Side-chain substitutions in a nanobody against propanediol dehydratase

Target, propanediol dehydratase from Enterococcus (possibly a single domain): MELELNVRPVVLIYHDNRSSTEDIQFVLYGMEEEKIPYSLEQKNFSTATEAAYVAANTSSLNVGIGYVNNEVVLHYKNLAPETPYQSIQRVVTCPPLILKNFGGNAARLVKGVPFKSIDPMEVKA

Starting nanobody: QVQLQESGGGLVQAGGSLRLSCAVSGITVSDYNFYWYRQAPGKQRELVAIILTDGSTNYADSAKGRFTISRDNTKNTVYLQMDNLKPEDTAVYYCNAFIGDDSYWGQGTQVTVSS

The predicted pose of the binder on its target:
Amino acid sequence: MELELNVRPVVLIYHDNRSSTEDIQFVLYGMEEEKIPYSLEQKNFSTATEAAYVAANTSSLNVGIGYVNNEVVLHYKNLAPETPYQSIQRVVTCPPLILKNFGGNAARLVKGVPFKSIDPMEVKA
Amino acid sequence: QVQLQESGGGLVQAGGSLRLSCAVSGITVSDYNFYWYRQAPGKQRELVAIILTDGSTNYADSAKGRFTISRDNTKNTVYLQMDNLKPEDTAVYYCNAFIGDDSYWGQGTQVTVSS
């Protein structure tokens, strides 16, 4: 029996019980636009970095997102746990296009293609 | 205050077994996620196994089916059972936990698997 036969290949997203998934809706749209499937699961972690790290190491696509304490983090399997690819602080007040580019980058990490900018000074409406 | 102390390493022949222990003080094992890493000489440190507070586990592809992470909350200790050991498993093994934004590490225990 193949170890991954019964596992859906998704970017795994962990959020805690205090975080509204509406806050990251544009992150989800970013992945949908890039046509990469995701699974959104409530599981409690003390930090977004730890959530994303565990998600990346659980996901069969090796990409994880954590949303905890108004921070969203993008992580990848086999990175140093304290050194994720990207993070956004203050998600609730973040411009939607920045969140969408962040979600797109999770998908682009799966595809192995260049990231979009999440720097507000570089991103054009 | 927070200390992670690994033990149980040693020299073992290929195909053999070892059980590593991570004795934890300063925190309660059931309140935190724990991780086993290993690092071979000249190589990057790699994650081997994860145990979450809810008891769920995950493993690196190289460890699946051979290694088992577990914990004993009464002894405040995390374990890594390593079966069917291979020379490629030779490394220093580290226990790790996240506490807040910081990672805490033990000093490591050497595992040497001879062919």
């Amino acid at each position: 029996m193949e170890l991954e036969l019964n596992v859906r290949p998704v970017v795994l997203i962990y959020h805690d019980n205090r975080s509204s998934t509406e806050d990251i809706q544009f992150v989800l749209y970013g992945m949908e636009e890039e046509k990469i499937p995701y699974s959104l699961e409530q599981k409690n972690f003390s930090t977004a970095t730890e959530a994303a790290y565990v998600a990346a190491n659980t996901s069969s696509l090796n990409v994880g997102i954590g949303y905890v304490n108004n921070e969203v983090v993008l992580h990848y399997k086999n990175l140093a746990p304290e050194t994720p690819y990207q993070s956004i602080q203050r998600v609730v007040t973040c411009p939607p296009l920045i969140l969408k580019n962040f979600g797109g980058n999770a998908a682009r990490l799966v595809k192995g293609v260049p990231f979009k900018s999440i720097d507000p000074m570089e991103v054009k409406a | 205050q927070v200390q992670l102390q690994e033990s149980g390493g040693g020299l073992v022949q290929a195909g053999g077994s070892l059980r590593l222990s991570c004795a934890v003080s300063g925190i309660t094992v059931s309140d935190y996620n724990f991780y086993w890493y290993r690092q071979a000489p000249g190589k990057q440190r790699e994650l081997v196994a994860i145990i979450l507070t809810d008891g769920s586990t995950n493993y690196a592809d190289s460890a699946k089916g051979r290694f088992t992470i577990s914990r004993d909350n009464t002894k405040n200790t995390v374990y890594l059972q390593m079966d069917n050991l291979k020379p490629e498993d030779t490394a220093v093994y580290y226990c790790n936990a996240f506490i807040g934004d910081d990672s805490y590490w033990g000093q490591g225990t050497q595992v040497t698997v001879s062919s």

The site centered on a target helix bearing Thr49, Glu50, Tyr53, Val54 and Asn57. It was flanked by the target's Lys43 to Thr47 stretch and its loop containing Pro81 and Glu82. Below, residues belong to the binder unless assigned to the target.

Each mutant was made from the template, meaning the best design so far. Every structure, gain, loss and tie described here was computed rather than measured.

1. The predicted effect of N33S on binding was unfavorable. Asn33 in CDR1 had hydrogen-bonded to target Glu50 and rested against it. The mutant could not be placed reliably on the target, perhaps because serine was too short to reach that carboxylate.

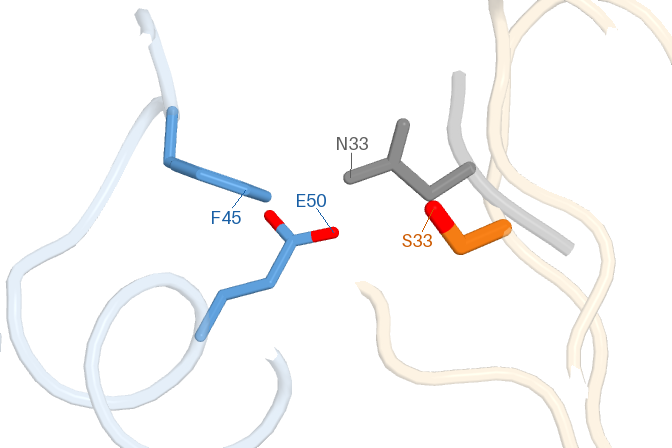
N33S beside target Phe45 and Glu50, with the old side chain gray, the new one orange and target residues blue. Here and below, any dashes link polar atoms that lie close in one sampled model; the text goes by what most predictions agree on, which may be fewer bonds.

2. The N33P/I50V/L52D mutant was predicted to bind more weakly than the template. In CDR2, Leu52 had lain against target Lys43, Phe45 and Val54, while Ile50 grazed target Asn57. No dependable pose emerged. Proline cannot donate a hydrogen bond as Asn33 did, and aspartate probably suited the largely nonpolar patch poorly.

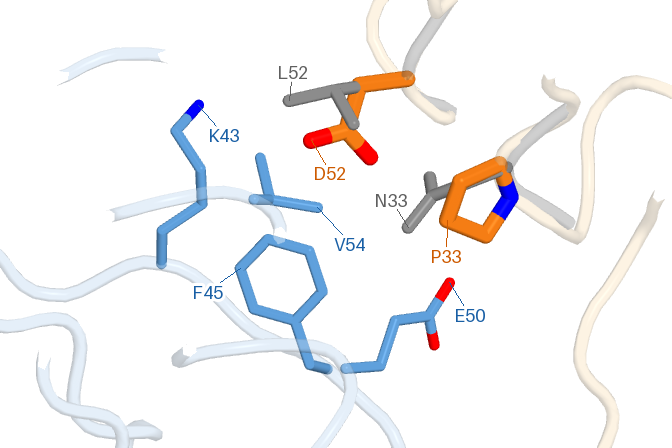
L52D and N33P on the template's pose, with target Lys43, Phe45, Glu50 and Val54.

3. Y35H/L52K/F98W left the nanobody a weaker predicted binder. Tyr35 in CDR1 had hydrogen-bonded to target Glu50 and leaned on target Tyr53 and Val54, and Phe98 in CDR3 had covered target Glu50 and Pro81. With three contact residues changed and the new pose uncertain, no single substitution could be blamed.

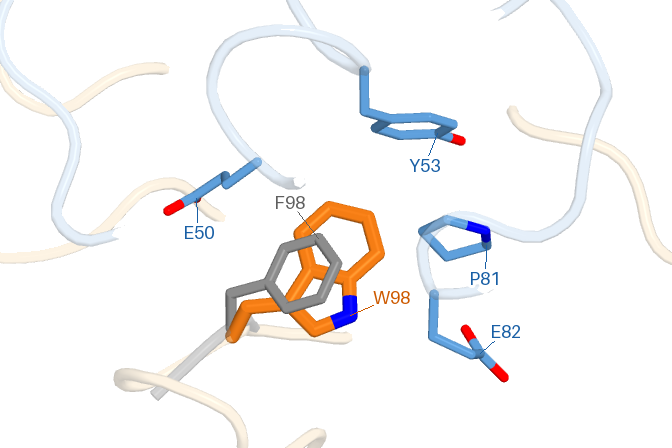
F98W on the template's pose, with target Glu50, Tyr53, Pro81 and Glu82.

4. After F98W alone, the modelled binder held the target more tightly than the template did. Trp98 kept the contacts with target Glu50 and Pro81 and added target Thr49, although Tyr35 lost its packing against target Tyr53. The larger ring probably covered this surface better, which pointed to Y35H or L52K in the previous loss. This mutant became the template.

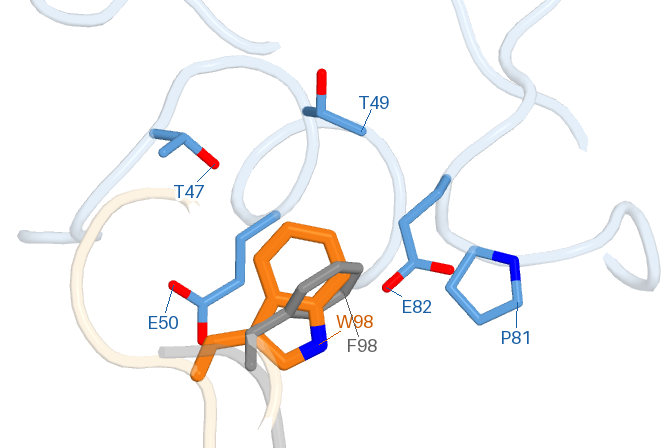
F98W with target Thr47, Thr49, Glu50, Pro81 and Glu82.

5. The computed effect of Y35I/T57S/G100N was strongly unfavorable. Thr57 and Gly100 had only brushed the target, whereas Tyr35 had made a hydrogen bond that isoleucine cannot. Losing it was a plausible cause, but the mutant gave no trustworthy pose and the other substitutions could have contributed.

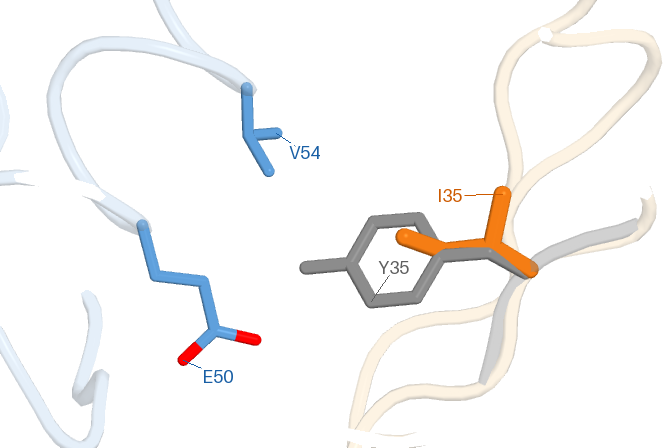
Y35I on the template's pose, with target Glu50 and Val54.

6. The L52Q/Y59N/S103N mutant was predicted to bind far more strongly than the template, and replaced it. Gln52 stayed against target Lys43 and traded its other packing for a hydrogen bond to the backbone of target Asn44. Asn103 in CDR3 settled against target Pro81 and Glu82, bonding to the latter through its own backbone, while Asn59 only skimmed target Glu2.

The pose also shifted. Gln44 and Asn58 gained hydrogen bonds to target Asn78 and Lys43, respectively, while Asp54 lost its salt bridge to target Lys43 and Tyr37 its hydrogen bond to target Tyr53. The gain may have come from this overall reseating.

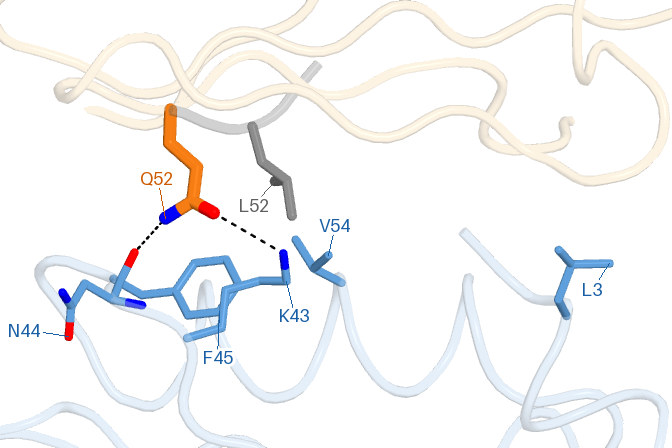
L52Q with target Leu3, Lys43, Asn44, Phe45 and Val54.

7. Y35F/I50V/D101Y made a much weaker binder in the prediction. Phenylalanine kept the ring of Tyr35 but lacked the hydroxyl for target Glu50. Asp101 in CDR3 had hydrogen-bonded to target Thr47, where tyrosine may have been too bulky. No reliable pose was available to separate these explanations.

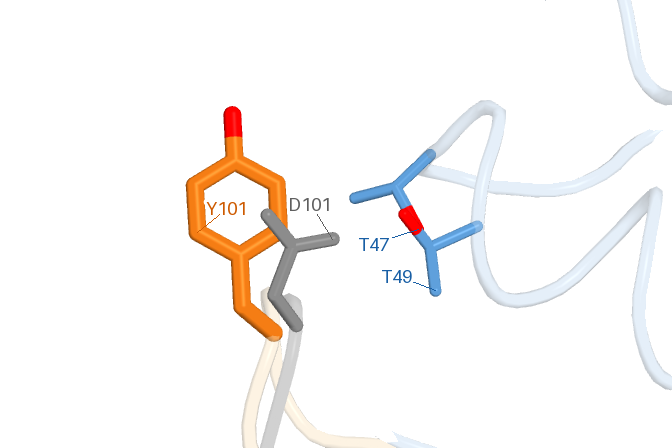
D101Y on the template's pose, with target Thr47 and Thr49.

8. After Y35K/N59R/D102S, the binder was expected to hold on far more loosely than the template. Serine removed the negative charge of Asp102 near target Glu82, and lysine could in principle have paired with target Glu50. Yet no convincing complex formed, possibly because a flexible chain could not replace the Tyr35 ring against target Val54.

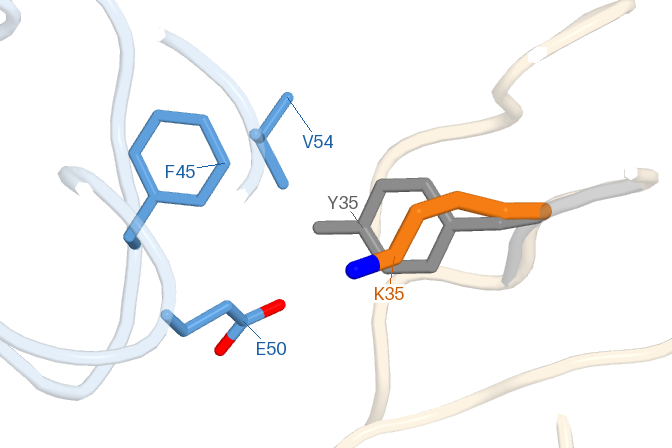
Y35K on the template's pose, with target Phe45, Glu50 and Val54.

9. G100L had a strongly unfavorable effect on predicted binding. Gly100 in CDR3 had lightly touched target Ser46 and Thr47. Leucine found no lasting contact, and the binder moved. The loop may have needed glycine's small size or backbone freedom to approach the target.

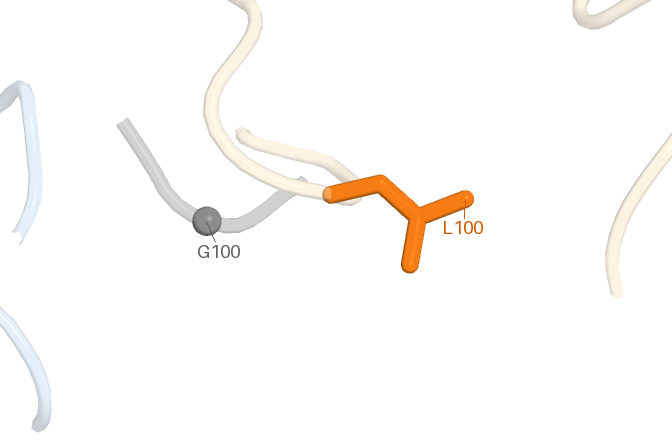
G100L with the old binder laid onto the new pose and no target residue near enough to draw.

10. The N33D/Y35S/N58S mutant was computed to bind far more weakly than the template. The three original side chains had hydrogen-bonded to the target at the Asn44 backbone, Glu50 and Lys43, respectively. The new pose was unresolved, but the serines were probably too short, and Asp33 may have repelled target Glu50.

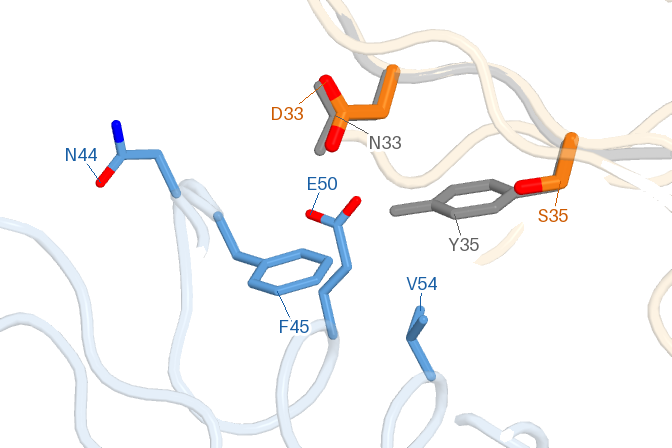
N33D and Y35S on the template's pose, with target Asn44, Phe45, Glu50 and Val54.

11. Y35W/N58E/D102N left a much poorer predicted binder. Glu58 might have paired with target Lys43, and Asn102 removed a like charge near target Glu82, but no credible pose supported either benefit. Replacing Tyr35 with a bulkier ring may have outweighed both.

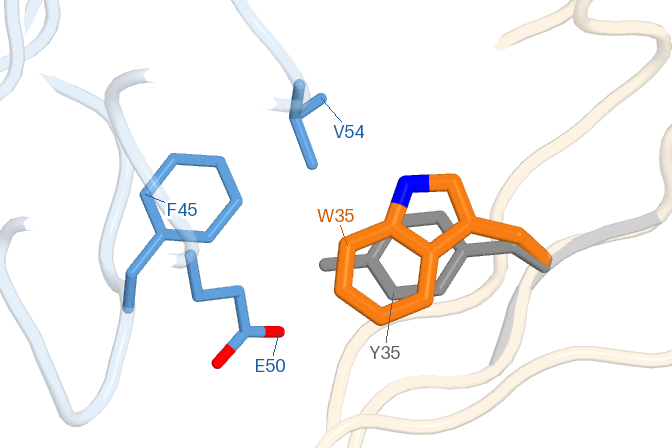
Y35W on the template's pose, with target Phe45, Glu50 and Val54.

12. After Y35M/N58S/D101Y, the modelled grip was far looser than the template's. The replaced residues had hydrogen-bonded to target Glu50, Lys43 and Thr47, respectively, and the mutant had no well-defined placement. Methionine offered nonpolar bulk but presumably nothing to stand in for the tyrosine hydroxyl.

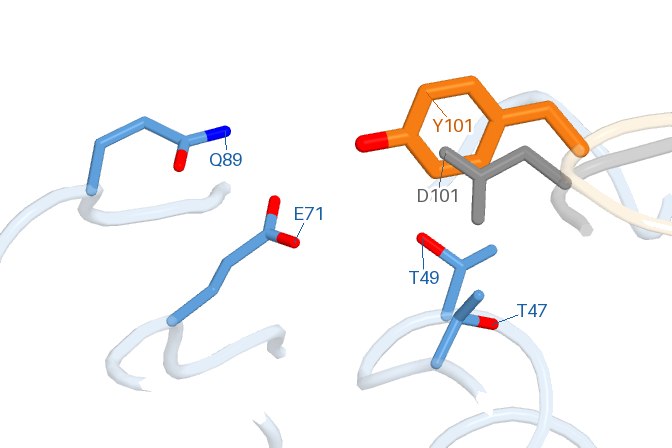
D101Y on the template's pose, with target Thr47, Thr49, Glu71 and Gln89.

13. The predicted effect of Q52E/N59R/D101H was strongly unfavorable. Glu52 only grazed target Asn44, consistent with a carboxylate being unable to donate glutamine's hydrogen bond. His101 lost the bond to target Thr47 and kept only faint contacts, while Arg59 found no stable partner. Asn58 also lost its bond to target Lys43.

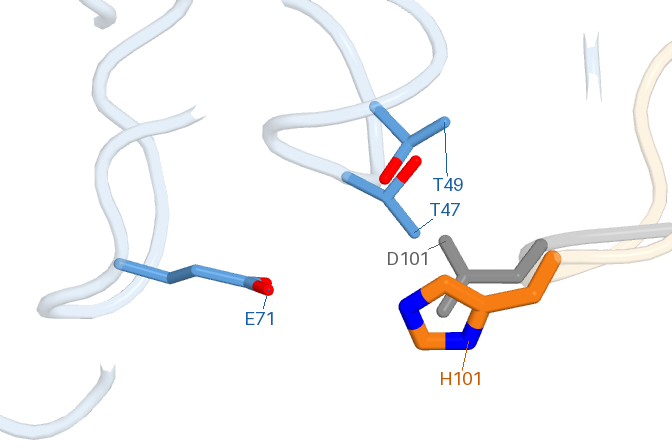
D101H with target Thr47, Thr49 and Glu71.

14. The W98L/D101T/N103G mutant was predicted to bind much more weakly than the template. Trp98 had by then spanned target Thr49, Glu50, Tyr53 and Pro81, with Asp101 and Asn103 engaging the neighboring loops. No clear pose remained, suggesting that CDR3 had lost too much of its contact surface.

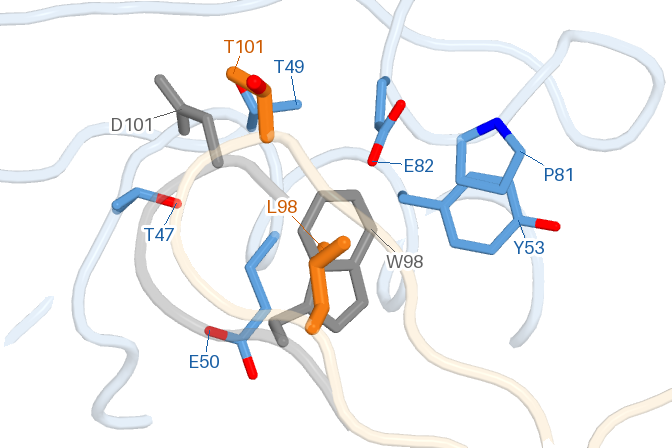
W98L and D101T on the template's pose, with target Thr47, Thr49, Glu50, Tyr53 and Pro81.

15. Y35W alone made the nanobody a far weaker predicted binder. This one change was enough to leave its placement in doubt. Tryptophan is aromatic and can donate a hydrogen bond, so the space between target Glu50 and Val54 seemed to require tyrosine's particular size and hydroxyl position.

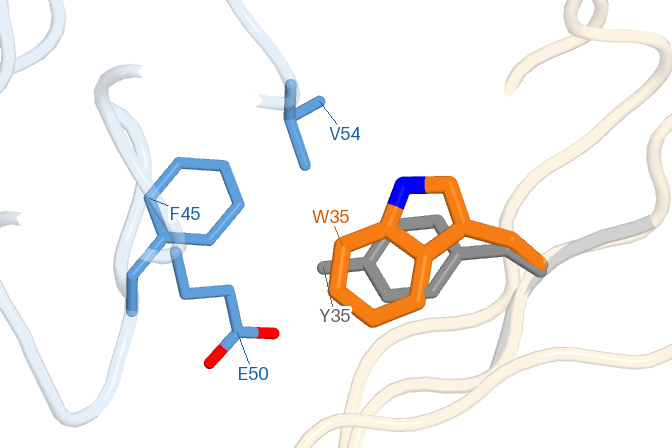
Y35W laid onto the template's pose beside target Phe45, Glu50 and Val54.

16. After Q52F/T53S/N103S, the binder was expected to hold on more tightly, and it became the template. Phe52 gave up the bond to target Asn44 but lay against target Lys43 and Phase-free nonpolar neighbor Phe45, a plausible home for an aromatic ring. The restored Ser103 bonded to target Glu82 through both backbone and side chain. Ser53, like the threonine before it, made no steady contact.

Elsewhere, the Gly100 backbone bonded to target Thr47, Asp101 bonded to target Thr49, and Trp105 met target Pro81, while Asn58 lost its bond to target Lys43. The share of each substitution was not isolated.

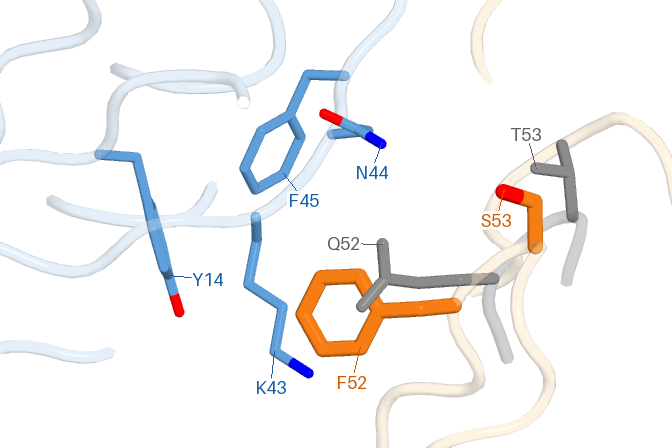
Q52F and T53S with target Tyr14, Lys43, Asn44 and Phe45.

17. The computed effect of Y32F was about neutral. Neither ring at this CDR1 position touched the target consistently, so the hydroxyl probably mattered little. The template was kept.

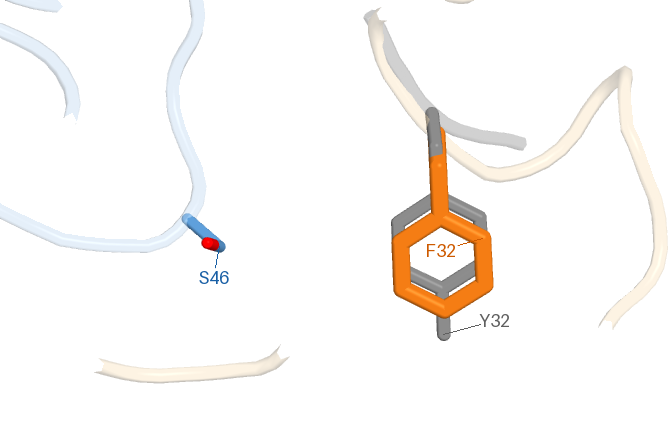
Y32F with target Ser46.

The best design was mutant 16, which carried L52F/T53S/Y59N/F98W relative to the start and was predicted to bind far more strongly, with a confidently modelled interface.

Final nanobody: QVQLQESGGGLVQAGGSLRLSCAVSGITVSDYNFYWYRQAPGKQRELVAIIFSDGSTNNADSAKGRFTISRDNTKNTVYLQMDNLKPEDTAVYYCNAWIGDDSYWGQGTQVTVSS

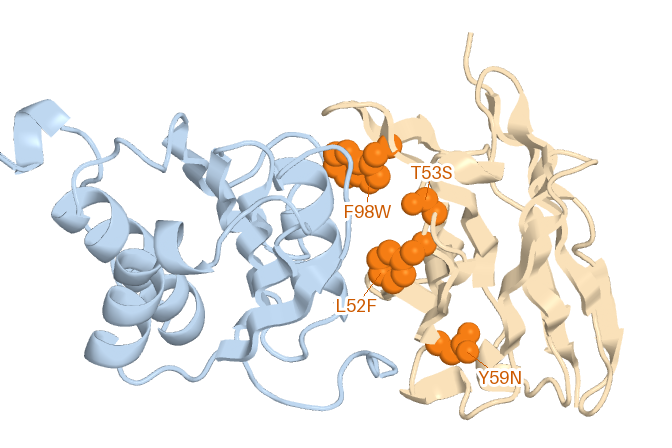
The final complex, with the target pale blue, the binder pale orange and side chains that differ from the start as orange spheres.

Overall, the predictions favored aromatic side chains surrounded by hydrogen bonds. Tyr35 joined target Glu50 and Val54, and Trp98 bridged the target's helix and Pro81. Position 52 did best in designs with an uncharged residue against target Lys43, either glutamine bonding to target Asn44 or phenylalanine meeting target Phe45. Polar support came from Asn33 at target Asn44 and Glu50, Gly100 and Asp101 at target Thr47, and Ser103 at target Glu82. Framework Tyr37, Leu47 and Trp105 added packing along the helix.

The clearest things to avoid, each tested alone, were serine at position 33, tryptophan at 35 and leucine at 100. Other replacements of Tyr35, charged residues at 52 and replacements of Asn58 or Asp101 also accompanied weaker predicted binding, but were tested only alongside other substitutions.